# Designing a minibinder for an FeS cluster biogenesis protein

The target is an FeS cluster biogenesis domain-containing protein from Halalkalibacter.

Target sequence: MMDIQVTPSAIDFFKQTSLEGKKIRVRAYDTFECSTMVAYDIVLDHKNEDDHESMLNELPFIYNKKAIEEIGKYIKIDYVPSQGLKMVNTNQTLAYGLSLKSV

Starting binder: DDEPRRRRRLIIVIRIIIDALEEEAKREGGERGKRLRFYLEILRRLLRWVENGEDDDELDEEVQYFRRILRNIQRFFRGPPRAIRRIERIVVRT

Predicted complex (target, then binder):
Amino acid sequence: MMDIQVTPSAIDFFKQTSLEGKKIRVRAYDTFECSTMVAYDIVLDHKNEDDHESMLNELPFIYNKKAIEEIGKYIKIDYVPSQGLKMVNTNQTLAYGLSLKSV
Amino acid sequence: DDEPRRRRRLIIVIRIIIDALEEEAKREGGERGKRLRFYLEILRRLLRWVENGEDDDELDEEVQYFRRILRNIQRFFRGPPRAIRRIERIVVRT
Repeated sequence: MMDIQVTPSAIDFFKQTSLEGKKIRVRAYDTFECSTMVAYDIVLDHKNEDDHESMLNELPFIYNKKAIEEIGKYIKIDYVPSQGLKMVNTNQTLAYGLSLKSV
Repeated sequence: DDEPRRRRRLIIVIRIIIDALEEEAKREGGERGKRLRFYLEILRRLLRWVENGEDDDELDEEVQYFRRILRNIQRFFRGPPRAIRRIERIVVRT
């Protein structure tokens, strides 16, 4: 299970966004075989059976086992107008300047 | 006093690396081209964040993130272009 914290500005941003019947996925994925870099983003997606789901401020967040493994037990999601979304775990910033896209 | 200069320096270095990678991407198709464009997207997101930010407390964290990206680029290319390598030393100062 992941503790997801969403700042007031990020809550407002997500509520102003059309979710298109999808949910907000907190995602971690392997990028390239040789690089071993893990990338992080936030996307609109449908829930899979293996996903965990958290309802926060009436917003549905989903994440899978890979996200838990790479991010850990805690993530903070912030939004800064003109700068985008930011993902931070207990150790470091995971991503800067994200846009929300539908997959 | 030195924080505004550090932020400006970071912006300059990020832009120089973006320009170098964009030139490389013009010559690279296929999988290498896709990897270059992926790193370019990450760097462009970081540049926008740094250019529009004014929080000096976050600058060290932004520099650490940038260094992590550069290390991954270096591993991908078996060493970065000369410009990236020289600039990497400048950014390490904290």

All structures and binding outcomes here come from computation, and none has been measured.

## Step 1: E61A, R68G and I69V

E61A, R68G and I69V, in binder helix 3, are predicted to be tolerated. Trimming E61 and R68 removes hydrogen bonds to target Q92 and the T93 backbone, and V69 loses a faint touch on target M37. These contacts appear dispensable. Only improvements are carried forward, so the starting design remains the running best.

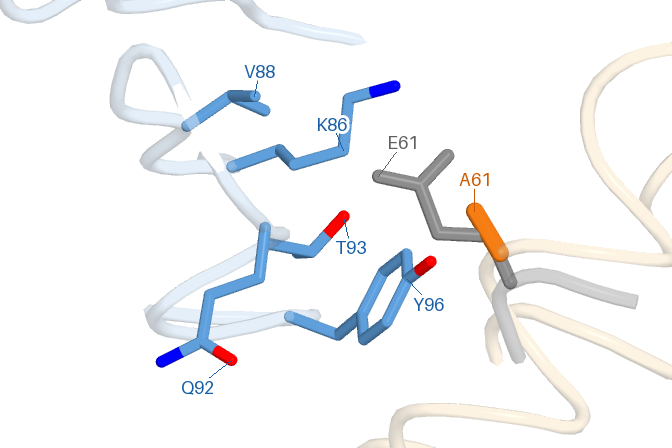
E61A near target T93 and Y96, with the old side chain gray, the new one orange and target residues blue. In every panel, a dashed line is a polar contact in that particular model; the text follows the consensus of the predictions, so the two can differ.

## Step 2: R48Q and W49N

In helix 2, R48Q with W49N is predicted to be severely damaging. R48 normally hydrogen-bonds to the target's G97 backbone, while W49 lies against target V80, Q83, K86 and Y96. The variant cannot be placed reliably, probably because a small amide cannot cover the surface that tryptophan does, though neither change is tested alone.

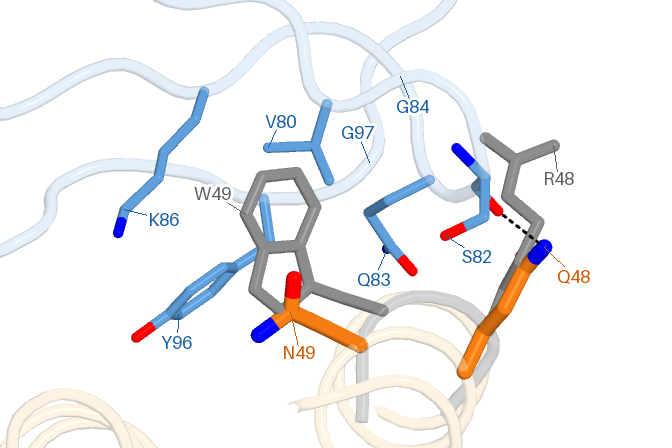
W49N and R48Q beside target V80, Q83, K86, Y96 and G97.

## Step 3: R45N and E62I

R45N in helix 2 and E62I in helix 3 are together predicted to be advantageous, and both enter the running best. N45 still meets target G97. I62 stays against target Y96, although a backbone hydrogen bond disappears. Nearby, binder N52 trades contact with target Q83 for a bond to the S82 backbone. A hydrophobic side chain plausibly suits the Y96 ring better than a carboxylate, which is costly to bury.

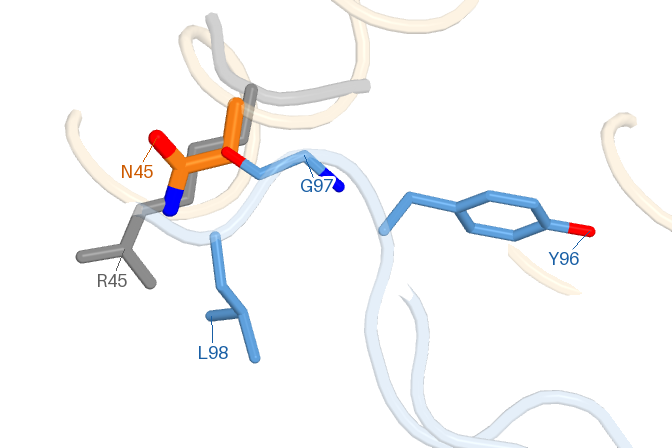
R45N beside target Y96, G97 and L98.

## Step 4: K34R, R35K and R75K

The prediction is neutral for K34R and R35K in helix 2 with R75K in helix 3. Position 34 still grazes target F32, position 35 still rests on it, and position 75 loses a marginal contact with target T36. Arginine and lysine, both long and positive, seem interchangeable here.

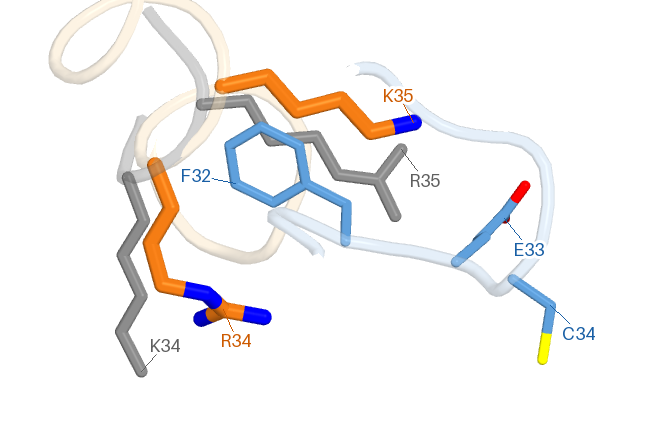
R35K and K34R near target F32 and E33.

## Step 5: N45E and I62Q

Combining N45E and I62Q is predicted to be strongly damaging. The old residues meet target G97 and Y96, respectively, but the variant has no dependable docked arrangement to compare. An acid near backbone carbonyls may be unfavorable, as may the loss of hydrophobic cover on the tyrosine.

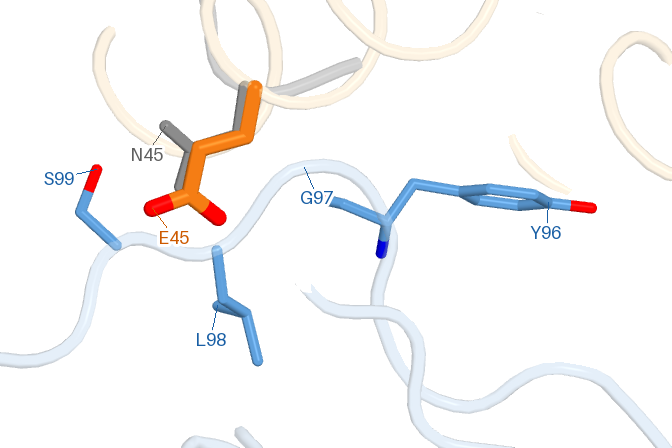
N45E, overlaid on the earlier design's pose, near target Y96, G97 and L98.

## Step 6: Y65F and R68Y

Y65F and R68Y, both in helix 3, are predicted to be tolerated. F65 keeps contact with target Y96 but leaves A95, suggesting that the ring matters more than the hydroxyl. Y68 gives up arginine's bonds to target Q92 and T93 and leans on M37, which may compensate.

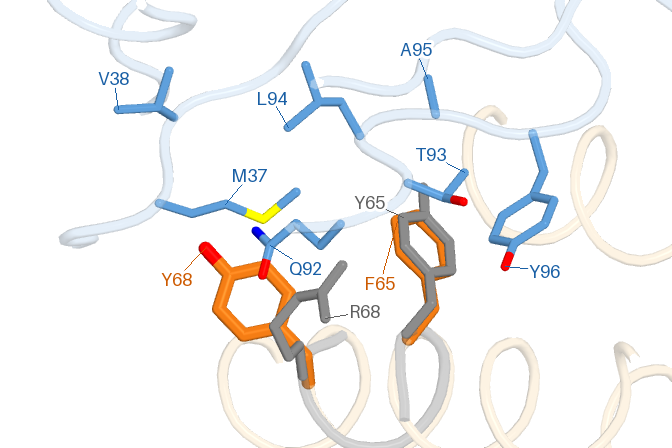
Y65F and R68Y among target M37, Q92, A95 and Y96.

## Step 7: E31I, R68K and N72S

E31I in helix 2, with R68K and N72S in helix 3, is predicted to be neutral. Position 31 loses its glancing contact with target F32. K68 still hydrogen-bonds to target Q92, and S72 still reaches target M37, so these polar replacements seem to do much the same job.

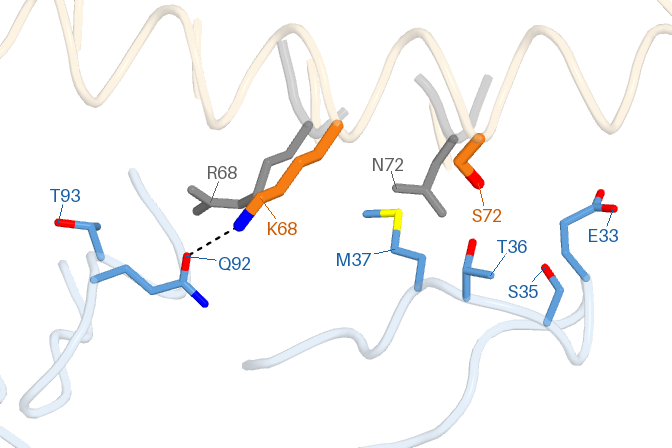
R68K and N72S near target M37, Q92 and T93.

## Step 8: E3G, Y39F and R82P

Together, E3G, Y39F and R82P are predicted to be advantageous, and all join the running best. In helix 2, F39 retains tyrosine's contact with target M37 and adds F32. Dropping the hydroxyl plausibly suits this nonpolar patch. Positions 3 and 82, in helices 1 and 4, make no lasting target contact before or after, but could contribute through the binder's fold.

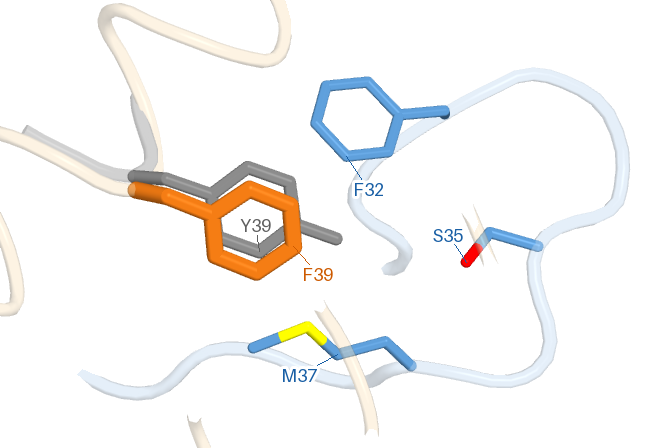
Y39F beside target F32, S35 and M37.

## Step 9: N52H and E61D

N52H in helix 2 and E61D in helix 3 are predicted to be tolerated. Histidine preserves asparagine's hydrogen bond to the target's S82 backbone. The shorter D61 loses its bond to target T93 and only brushes Y96, at no apparent cost.

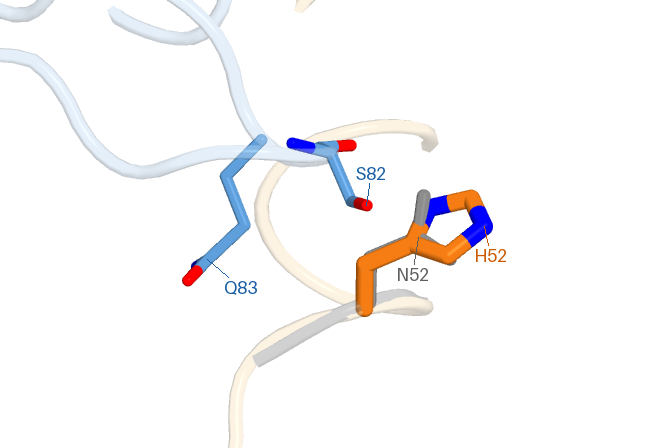
N52H next to target S82 and Q83.

## Step 10: I42V and E61D

Pairing I42V in helix 2 with E61D gives a neutral prediction. I42 only skims target M37, so little seems lost when the smaller valine falls short. D61 again lets go of target T93.

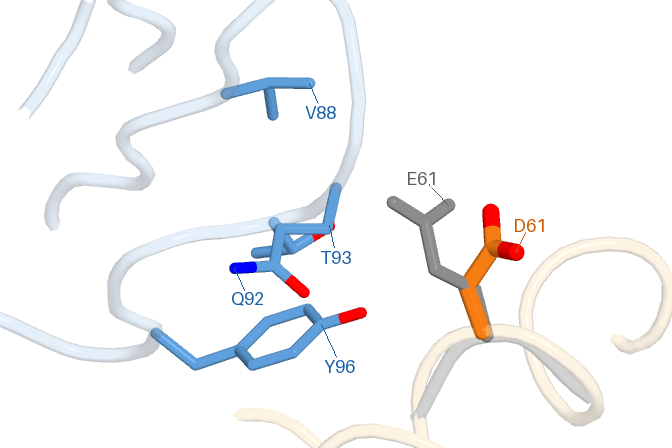
E61D near target T93 and Y96.

## Step 11: F38I and R48Q

The helix 2 changes F38I and R48Q are predicted to be tolerated. F38 spans target T31, F32, M37 and A39, whereas I38 reaches only T31. The contacts do not explain why this costs so little. Q48 replaces bonds to target G97 and S99 with one to the Q83 backbone. Its acceptance points to W49N as the likelier cause in step 2.

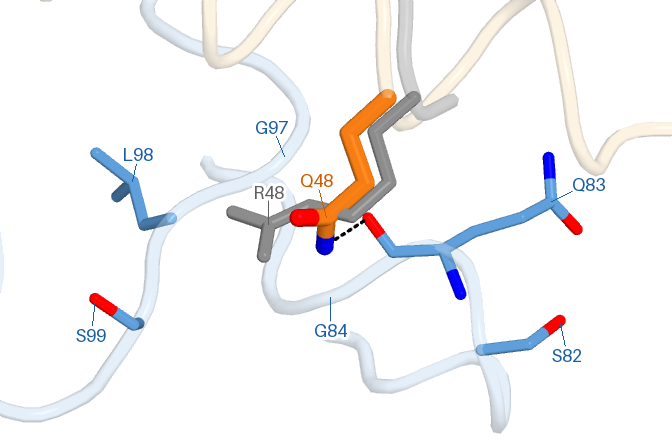
R48Q near target Q83, G97 and S99.

## Step 12: L46E and R68I

L46E in helix 2 with R68I in helix 3 is predicted to be damaging. E46 largely loses leucine's contact with target Y96, and I68 loses the bonds to target Q92 and T93. Since steps 1 and 6 shed those bonds harmlessly, the charge introduced beside the aromatic ring is the stronger suspect.

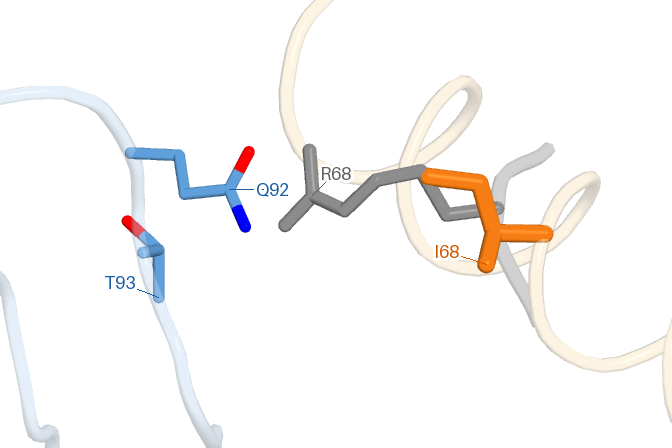
R68I near target Q92 and T93.

## Step 13: G53Y and F76Y

For G53Y, in the loop after helix 2, and F76Y, in helix 3, the predicted effect is damaging. Y53 loses glycine's slight touch on target Q83, while Y76 keeps target F32 and M37 but leaves S35. Binder L46 also parts from target Y96, and binder E41 loses its salt bridge to target K101. Either a less flexible loop or the added hydroxyl could be shifting the interface.

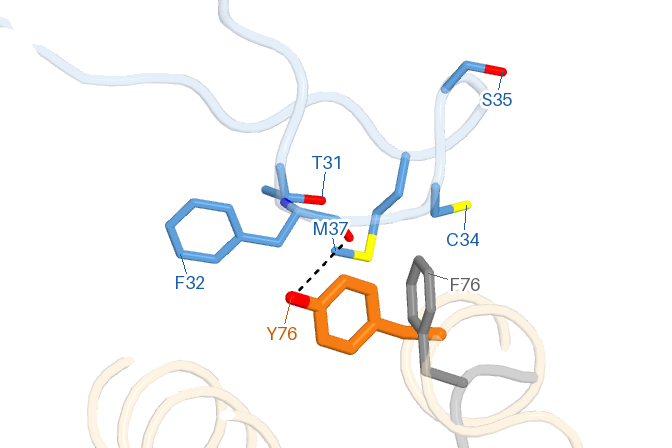
F76Y beside target F32, S35 and M37.

## Step 14: R35K, N52H and F76H

R35K, N52H and F76H are predicted to be neutral as a set. K35 stays on target F32, and H52 keeps the bond to the target's S82 backbone. H76 still covers target F32 and M37 and hydrogen-bonds to S35, perhaps offsetting its greater polarity.

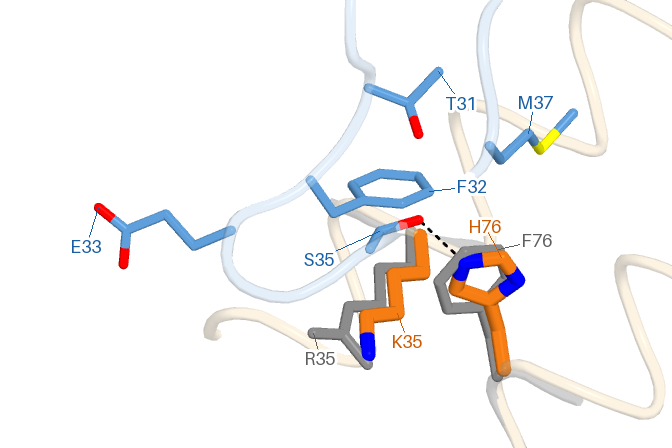
F76H and R35K around target F32, S35 and M37.

## Step 15: N45Q and E61F

N45Q with E61F is predicted to be severely damaging. The old residues contact target G97 and T93, respectively, and no trustworthy placement emerges for the variant. A bulky ring may fit poorly at 61, or glutamine may be unsuitable at 45, but the contacts cannot settle which.

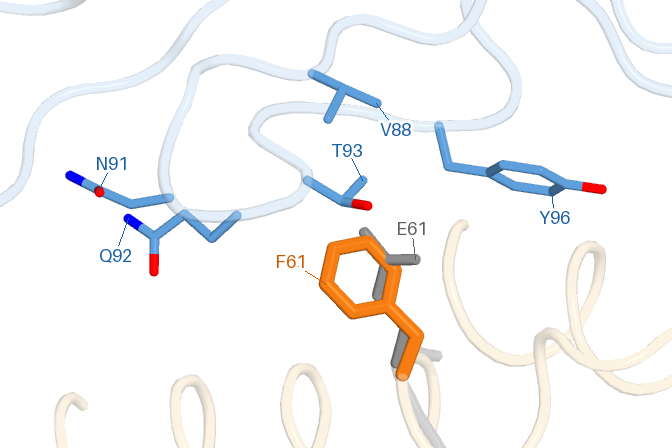
E61F near target Q92, T93 and Y96.

## Step 16: P4E, E28R and F76H

P4E in helix 1, E28R in a loop and F76H in helix 3 are predicted to be tolerated. Positions 4 and 28 form no persistent target contact in either version. H76 maintains phenylalanine's contacts and again bonds to target S35, supporting histidine as a workable substitute.

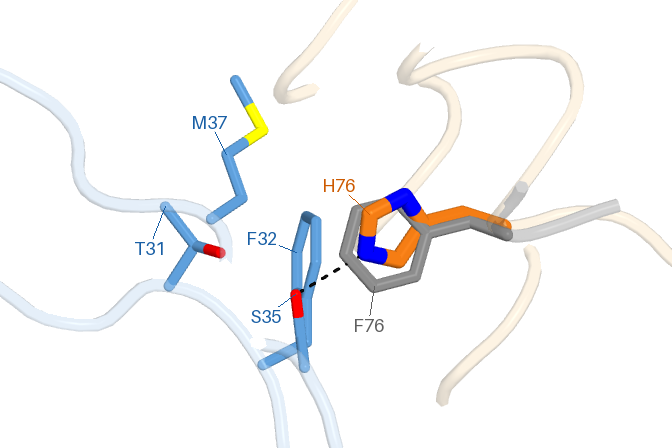
F76H beside target F32, S35 and M37.

## Step 17: N45R and E61D

The predicted effect of N45R with E61D is neutral. The restored arginine reaches target L98 as well as G97, while D61 loses the bond to target T93. This hints that E62I supplies the gain in step 3, although no variant isolates it. It also argues against length alone being a problem for glutamate or glutamine at 45.

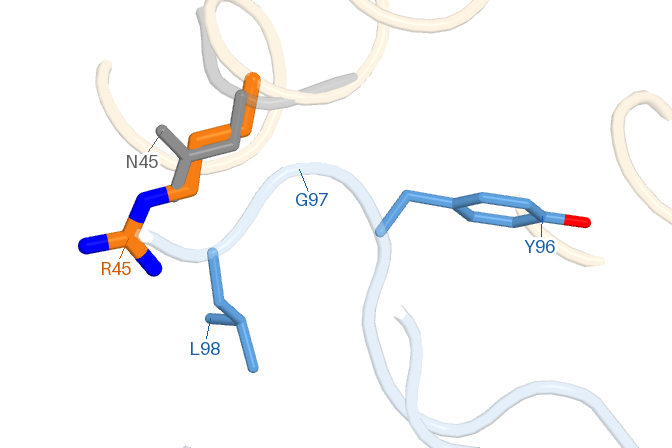
N45R beside target G97 and L98.

## Step 18: R48I and E61L

R48I and E61L are predicted to be tolerated. I48 remains against target Q83 without arginine's bonds to G97 and S99, and L61 leaves target T93 and merely grazes Y96. Neither position seems to need its hydrogen bonds.

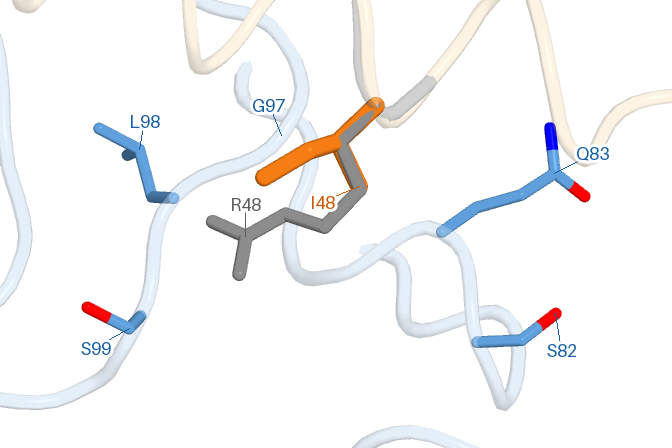
R48I near target Q83, G97 and S99.

## The resulting design

The best design overall carries E3G, Y39F, R45N, E62I and R82P. It is predicted to bind better than the starting design, with a confidently modelled interface.

Final binder: DDGPRRRRRLIIVIRIIIDALEEEAKREGGERGKRLRFFLEILRNLLRWVENGEDDDELDEIVQYFRRILRNIQRFFRGPPPAIRRIERIVVRT

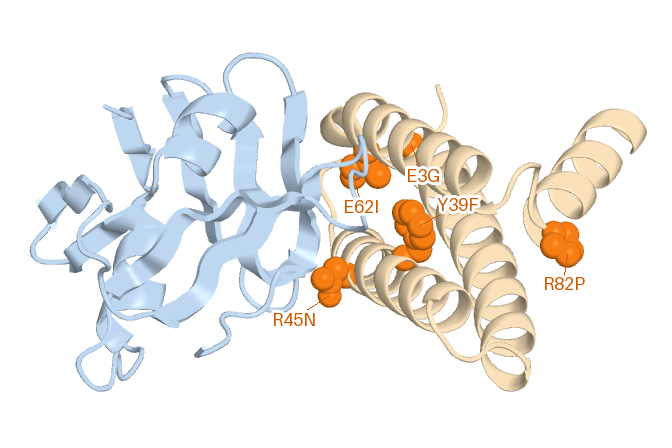
The final complex, with the target pale blue, the binder pale orange and side chains that differ from the start as orange spheres.

## What this target wants from a binder

The predictions favor hydrophobic cover from binder helices 2 and 3 over two target patches. Around target Y96, they favor tryptophan at 49, aliphatic residues at 46 and 62, and a tyrosine or phenylalanine ring at 65. Around target F32 and M37, they favor phenylalanine at 39 and phenylalanine or histidine at 76, while 38 accepts phenylalanine or isoleucine.

The surrounding polar contacts look more forgiving. Binder positions 48, 61 and 68 can give up their hydrogen bonds, 45 accepts asparagine or arginine, and 52 accepts asparagine or histidine. The salt bridges from binder E41 and E58 to target K101 and K86 are not tested directly.

The predictions chiefly discourage polar or charged replacements at 46, 49 and 62. Glutamate or glutamine at 45, phenylalanine at 61, and tyrosine at 53 or 76 also warrant caution. Because every step combines changes, these single-position preferences remain inferences.